The target is poly(3-hydroxybutyrate) depolymerase from Rhodocyclales, possibly a single domain of it.

Target sequence: MSDIVITRKHTLGLRKARAAAERVAADLQARFDLVYTWSDSNSLVFDRPGVAGQLALARHEVALTVRLGLFYRPFRAALEDEIHAYFDREFAG

Starting nanobody, numbered sequentially rather than by an antibody scheme: QVQLVESGGGLVQPGRSLRLSCAASGYTIIGKPAAWYRQAPGKQRELVASILGSGLTVYADSVKGRFTISRDNGKNTVYLQMNSLKPEDTAVYYCNVDAGRYWGQGTQVTVSS

The predicted pose of the binder on its target:
């Protein structure tokens, strides 16, 4: 079971959505030391000890799932709130 | 090789304060999660406080408002300020860095009349 599940609609189209996803991933890497990799054209995977996640893009939707290990579970709500803020900023259009 | 060395424990009366330090060597703690755990005799190790690289913190309910986790990146050190100590806080306190990867050997805190 994933600890965080977020789905958002967007109107960016895939090219702009990829750019937005990369900006979110870069910010998460800088703030939380999450290494990220594109696993295919429309999917990002990221992890560190205790965190595993995937961001999947579609033409009109972005979906994120994150599984949290024991150290990170107490932070779930705060992390989810921060991710929503990133999505609000990057996928609003 | 990575070492985490805790210090600052001791025997104190209830209501007093202690500050625990966890000095890291061989590993840079900047940006990494850190935590303090404690283990009393006959009990399981429990989380006391944790801090993420972003500065987000979480505390066990039993210590909220009394304990504060912090870090000094220039000294590569994590701290636990423990105020208003109670006998129930008696335990060995362990420093952890990088979400379970590195552990210190522990420092004893005893709160007793």
């Amino acid at each position: 079971m994933s600890d965080i599940v977020i789905t958002r609609k967007h109107t960016l189209g895939l090219r702009k959505a990829r750019a937005a996803a990369e900006r979110v991933a870069a910010d998460l890497q800088a703030r939380f030391d999450l290494v990220y990799t594109w696993s295919d054209s429309n999917s990002l995977v990221f992890d560190r000890p205790g965190v595993a996640g995937q961001l999947a893009l579609a033409r009109h939707e972005v979906a994120l799932t994150v599984r949290l290990g024991l150290f990170y579970r107490p932070f779930r709500a705060a992390l989810e709130d921060e991710i929503h803020a990133y999505f609000d900023r990057e996928f609003a259009g | 090789q990575v070492q985490l060395v805790e210090s600052g424990g001791g025997l104190v009366q209830p209501g007093r304060s202690l500050r625990l330090s966890c000095a890291a060597s061989g590993y840079t703690i900047i940006g990494k999660p850190a935590a303090w755990y404690r283990q009393a005799p006959g009990k399981q190790r429990e989380l006391v406080a944790s801090i993420l690289g972003s500065g987000l913190t979480v505390y066990a309910d039993s210590v909220k408002g009394r304990f504060t986790i912090s870090r000094d990146n220039g000294k590569n050190t994590v701290y636990l300020q423990m105020n208003s100590l109670k006998p129930e806080d008696t335990a060995v306190y362990y420093c952890n860095v990088d979400a379970g990867r590195y552990w210190g050997q522990g420092t004893q805190v005893t709160v007793s009349s």

All structures here were predicted, and each effect came from comparing modelled interfaces, not from measurement.

## Design 1: L56→I

The edit L56→I in CDR2 was predicted to be neutral. The leucine had rested against target F75 and A78, and the isoleucine kept F75 while exchanging A78 for F32. The two side chains are equally large and similarly hydrophobic, and either seemed to suit this nonpolar patch. The starting design remained the running best.

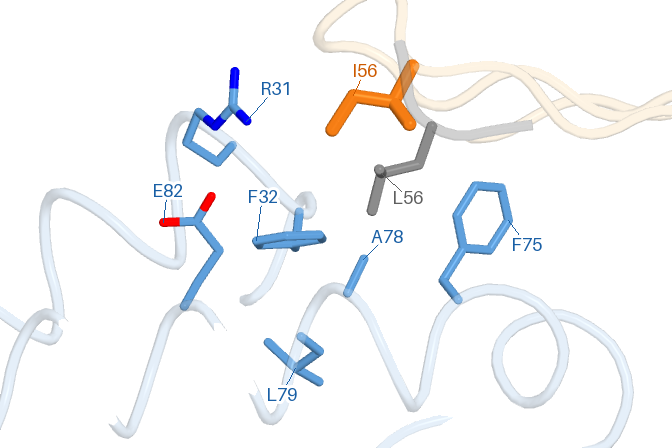
L56→I near target F32, F75 and A78, with the old side chain in gray, the new one in orange and target residues in blue. These views use one predicted model apiece and draw its polar contacts as dashes; the text counts only contacts that most of the models share.

## Design 2: L52→V

With L52→V, also in CDR2, predicted binding was improved. Leucine had touched target F32, Y72 and F75, whereas valine kept both phenylalanines and met F71 instead of Y72.

Its neighbors adjusted too. Binder S54 moved from target F32 to R31, binder L56 reached F32, and binder P33 met target D33. Binder K32 also drew away from the like charge of target R48. The shorter side chain may have let the loop settle more comfortably against the aromatic rings. This design became the running best.

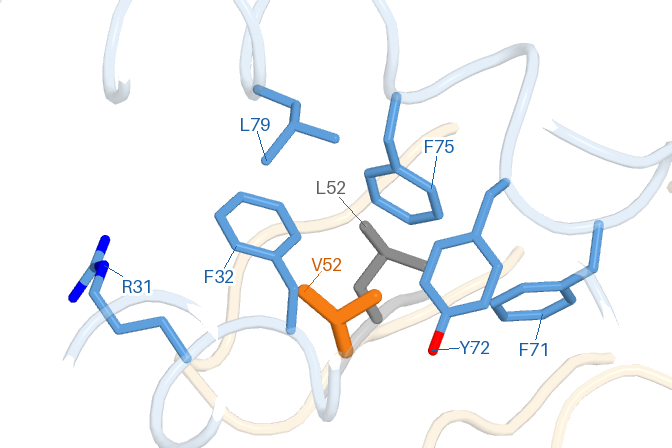
L52→V among target F32, F71, Y72 and F75.

## Design 3: S50→Y/D98→R

S50→Y in CDR2 and D98→R in CDR3 together gave a much poorer predicted binder. In the running best, S50 lay against target F71 and F75, and D98 formed a salt bridge and a backbone hydrogen bond with target R48, though it also sat near the like charge of target D33.

The variant could not be placed reliably, so its contacts are unknown. Tyrosine may have been too large for the space, and arginine would have faced R48 with another positive charge. Either could account for the loss, and neither was kept.

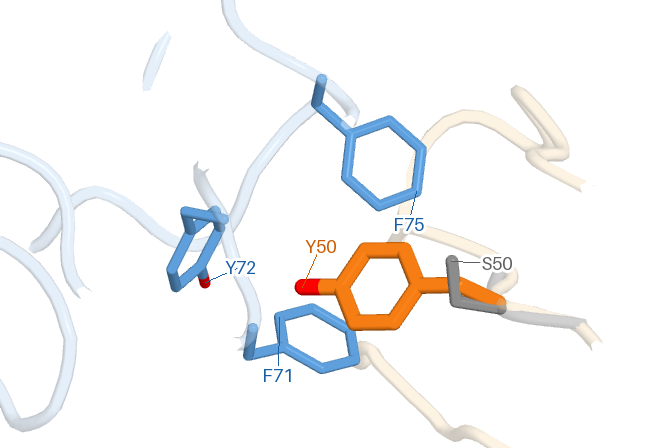
S50→Y near target F71, Y72 and F75, with the variant laid onto the earlier design's pose.

## Design 4: G53→L

G53→L in CDR2 was computed to be highly unfavorable. The glycine had only grazed target R31, and with leucine the model found no dependable binding arrangement. The loop probably had too little room for a large side chain beside this target helix. Glycine stayed.

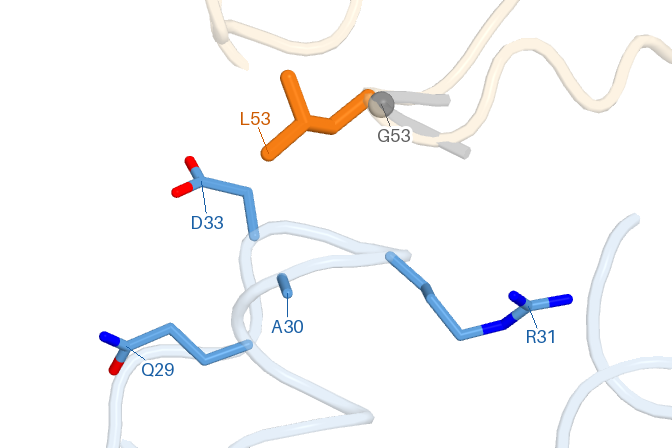
G53→L beside target A30, R31 and D33.

## Design 5: G53→I/N96→R

Pairing G53→I with N96→R in CDR3 greatly reduced predicted binding. The original residues had only brushed the target, G53 at R31 and N96 at F71, and the variant's position was uncertain. Crowding at 53 would agree with the leucine result, but the long, charged arginine could also have interfered. Both edits were dropped.

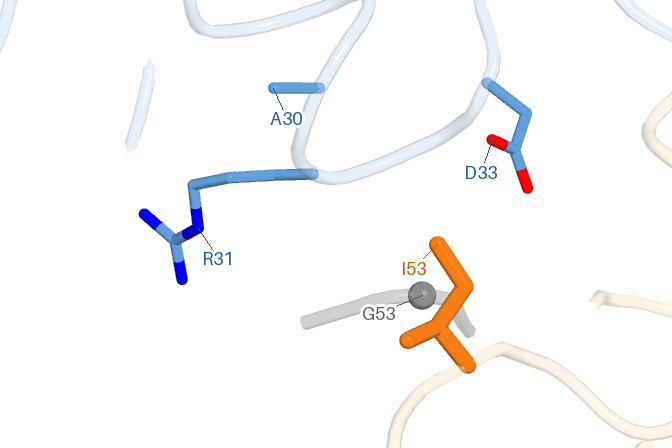
G53→I beside target A30, R31 and D33.

## Design 6: V58→Y/D98→L

The modelled interaction got much weaker with V58→Y in CDR2 and D98→L. Valine had sat against target P74 and F75, and the aspartate had paired with target R48. No trustworthy complex emerged for the variant.

Leucine cannot form that salt bridge, and tyrosine asks for far more space than valine. Both designs that replaced D98 had now fared badly, though each also introduced a tyrosine, so the aspartate's importance remained an inference. Design 2 was still the running best.

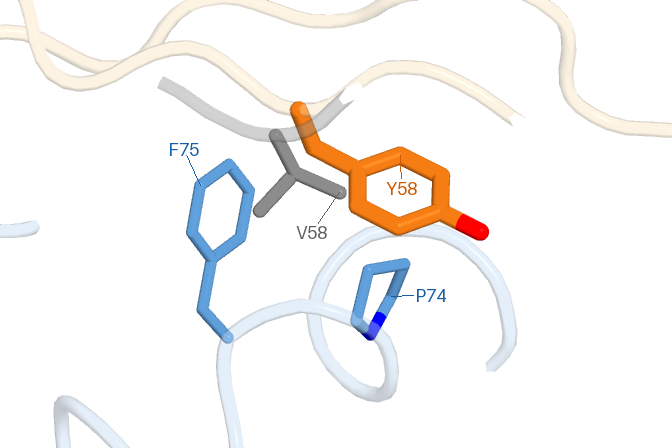
V58→Y next to target P74 and F75.

## Design 7: S54→T

S54→T in CDR2 was predicted to be strongly deleterious. The serine had nestled against target R31, their backbones joined by a hydrogen bond, while the threonine variant had no well-defined placement. Threonine adds only a methyl group, but branching so near the backbone may have disfavored the loop shape that made this bond possible. Serine was retained.

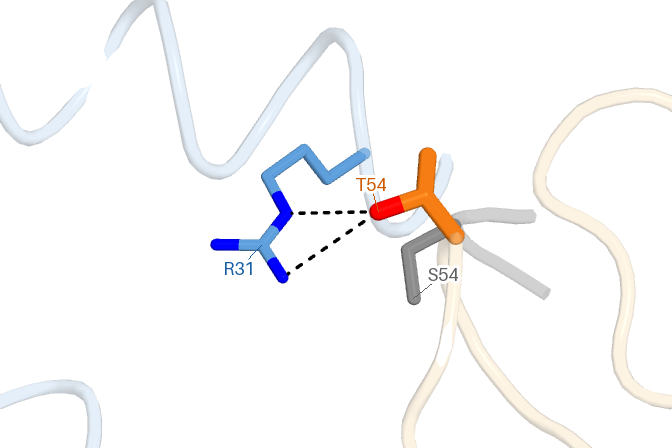
S54→T next to target R31.

## Design 8: P33→L/A34→L

P33→L/A34→L in CDR1 left predicted binding essentially unchanged. The proline had touched target D33, R48 and F71, whereas leucine lay wholly against aromatic residues, F71, Y72 and F75. A34 had only skimmed target F71, and L34 made no consistent contact.

Around F71, the binder's framework residues Y37 and W103 took over from A35 and S50. The edits seemed to trade one set of contacts for a comparable one, and neither was carried forward.

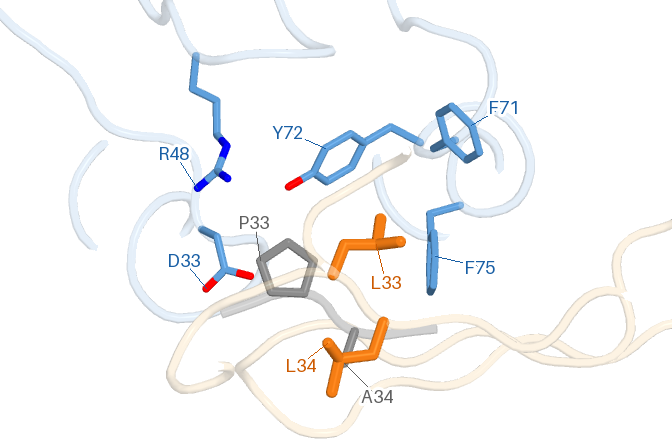
P33→L/A34→L with target D33, R48, F71, Y72 and F75.

## Design 9: G53→A/V58→I

The CDR2 pair G53→A/V58→I was computed to be favorable. Where glycine had scarcely reached target R31, alanine made contact with target F32. Isoleucine at 58 touched target P74 and F75, just as valine had.

A methyl group may have filled a gap at 53 too small for leucine or isoleucine, although this design could not separate the two edits. Both went into the new running best.

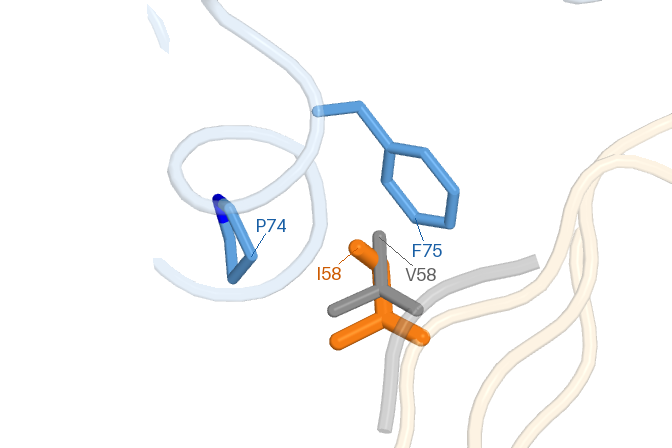
V58→I against target P74 and F75.

## Design 10: P33→L/L56→I

Combining P33→L with L56→I gave a better predicted binder. At 33, proline had touched target D33, R48, F71 and Y72, while leucine concentrated on Y72 and F75. At 56, isoleucine kept leucine's contacts with target F32 and F75 and added A78. Binder Y37 and W103 again closed on target F71, as binder A35, S50 and V52 left it.

Both edits had appeared in neutral designs. The gain might therefore have depended on their combination, on the edits accumulated since, or on leaving A34 alone. This became the running best.

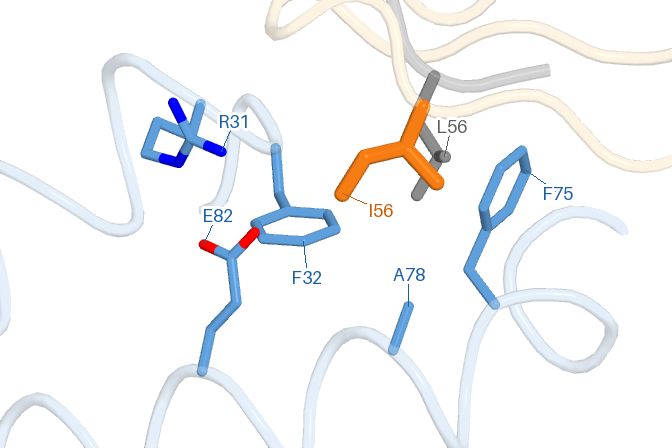
L56→I near target F32, F75 and A78.

## Design 11: S54→T

When S54→T was made in the current running best, predicted binding was sharply reduced. This time the complex could be modelled. Threonine still touched target R31, but the hydrogen bond between their backbones was gone, and a new contact between binder L33 and target F71 did not compensate. This supported the idea that serine allowed a backbone geometry that threonine disturbed, and S54 stayed.

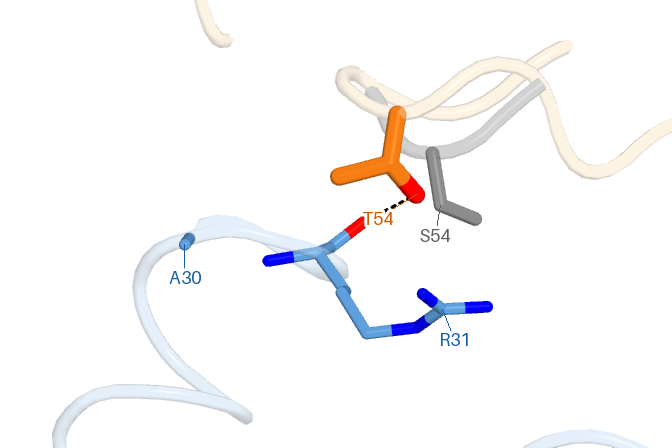
S54→T beside target A30 and R31.

## Design 12: L33→G

L33→G was predicted to be highly deleterious. Leucine had leaned on target Y72 and F75, and with glycine the binder could not be positioned with any certainty. Proline and leucine both offer nonpolar surface, so glycine probably left a void by the rings and may also have loosened CDR1. Leucine was kept.

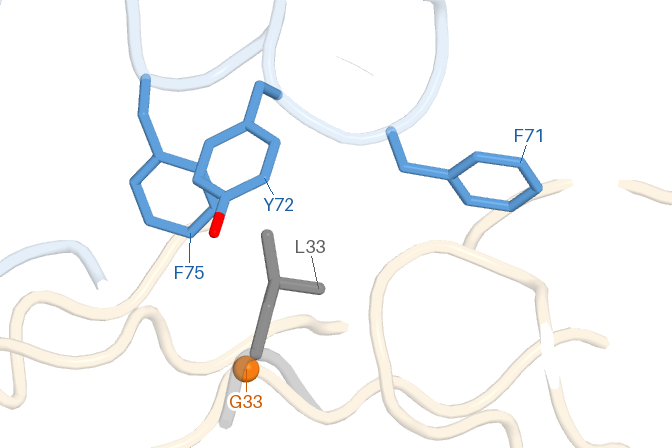
L33→G near target F71, Y72 and F75, with the variant laid onto the earlier design's pose.

## Design 13: I58→V

With I58→V, which restored the starting residue, the modelled interaction got stronger. Both side chains touched target P74 and F75, so the contacts did not explain the difference. Valine's advantage here suggested that G53→A had driven the gain in design 9, though the background had changed since. This design became the running best.

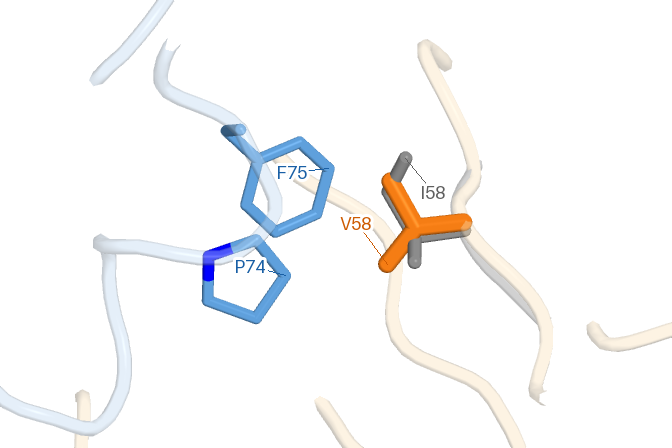
I58→V against target P74 and F75.

## Design 14: I56→W

I56→W produced a far poorer predicted binder. Tryptophan reached the same target residues as isoleucine, F32, F75 and A78, but binder A53 lost the contact it had by then made with target R31. The bulky ring may have levered CDR2 away from the helix. Binder L33 gained target F71 and binder K32 moved away from target R48, but these shifts were not enough. Isoleucine remained.

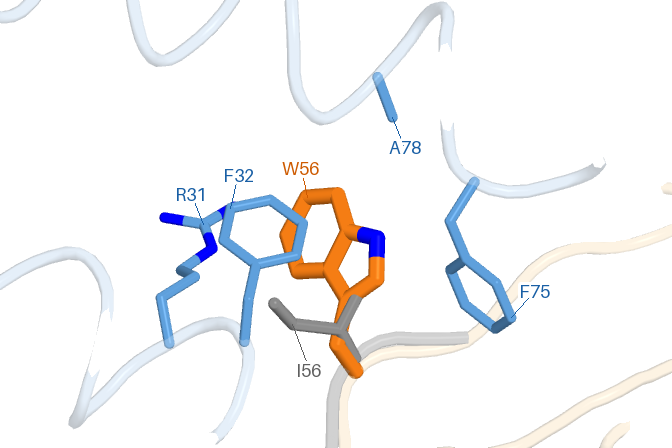
I56→W among target R31, F32, F75 and A78, with the old binder laid onto the new pose.

## Design 15: G31→N/G100→N

G31→N in CDR1 with G100→N in CDR3 was computed to be very unfavorable. Like the glycine, N31 stayed at the fringe of target D33, and it also brushed target A30. N100 pressed against target F71, which glycine had hardly reached. Binder L33 also gained F71, while binder A99 lost target Y72.

A polar amide against the phenyl ring may have displaced CDR3, but the edit at 31 could have contributed. Neither was adopted.

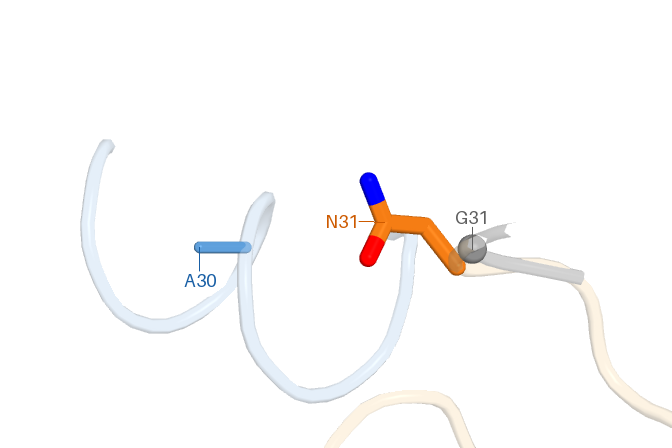
G31→N near target A30.

## Design 16: G31→T/A99→L

Predicted binding was much reduced by G31→T together with A99→L in CDR3. Threonine, like glycine, made only glancing contact with target D33. Leucine kept alanine's contacts with target F71 and Y72 and extended to target R48.

The contacts offered no clear explanation. Leucine might have crowded the arginine that pairs with binder D98, or CDR1 might have needed glycine's flexibility. Design 13 remained the running best.

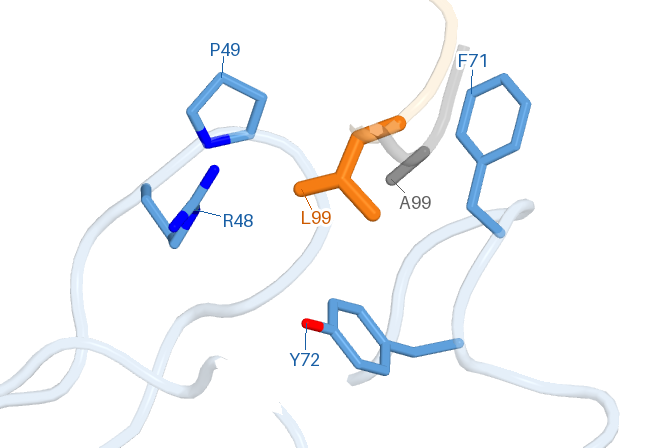
A99→L among target R48, P49, F71 and Y72.

## Design 17: G100→N

On its own, G100→N made the modelled interaction far weaker. The glycine had lightly touched target F71, and the variant yielded no reliable complex. This edit was thus enough to explain the loss in design 15, leaving the effect of G31→N unknown. CDR3 may have needed glycine's small size or its backbone freedom here, and the edit was discarded.

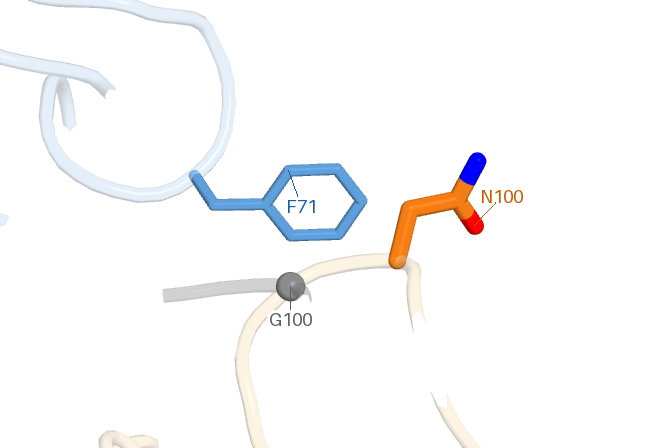
G100→N next to target F71.

## What the target wants

Design 13 was the best overall. It carried P33→L, L52→V, G53→A and L56→I, and was a far better predicted binder than the start, with a confidently modelled interface.

Final sequence: QVQLVESGGGLVQPGRSLRLSCAASGYTIIGKLAAWYRQAPGKQRELVASIVASGITVYADSVKGRFTISRDNGKNTVYLQMNSLKPEDTAVYYCNVDAGRYWGQGTQVTVSS

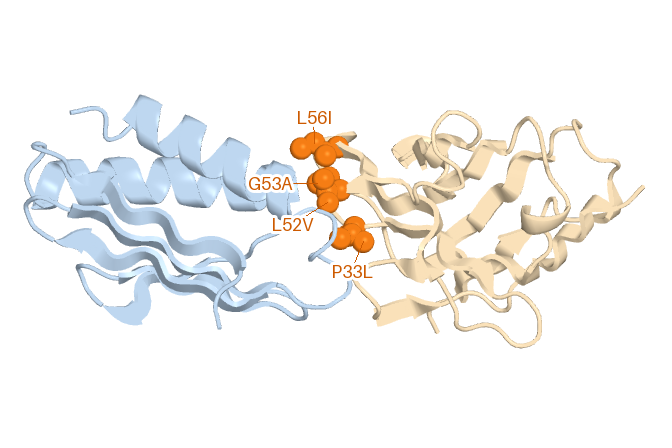
The whole final complex, with the target in pale blue, the binder in pale orange and the side chains that differ from the start as orange spheres.

The predictions favored compact aliphatic side chains against the target's aromatic surface of F32, F71, Y72 and F75. Target F75 was the hub, touched by binder L33, S50, V52, I56 and V58. Valine was preferred to leucine at 52 and to isoleucine at 58, while 56 accepted leucine or isoleucine and 33 accepted proline or leucine. Binder A99 covered target F71 and Y72, and the framework helped, with Y37 and W103 on F71 and L47 on P74.

Beside target R31, the models favored a very small residue at binder position 53, probably alanine, and serine at 54 with its backbone hydrogen bond. Salt bridges joined binder K32 to target D33 and binder D98 to target R48. Both looked worth preserving, although K32 was never edited and D98 was never edited alone.

The predictions argued most directly against leucine at 53, threonine at 54, tryptophan at 56, glycine at 33 and asparagine at 100. Larger residues at 31, 50, 96 and 99, and tyrosine at 58, appeared only in unfavorable pairs, so they were suspect rather than ruled out. Overall, the models favored small adjustments to the fit over added bulk, even where that bulk brought new contacts.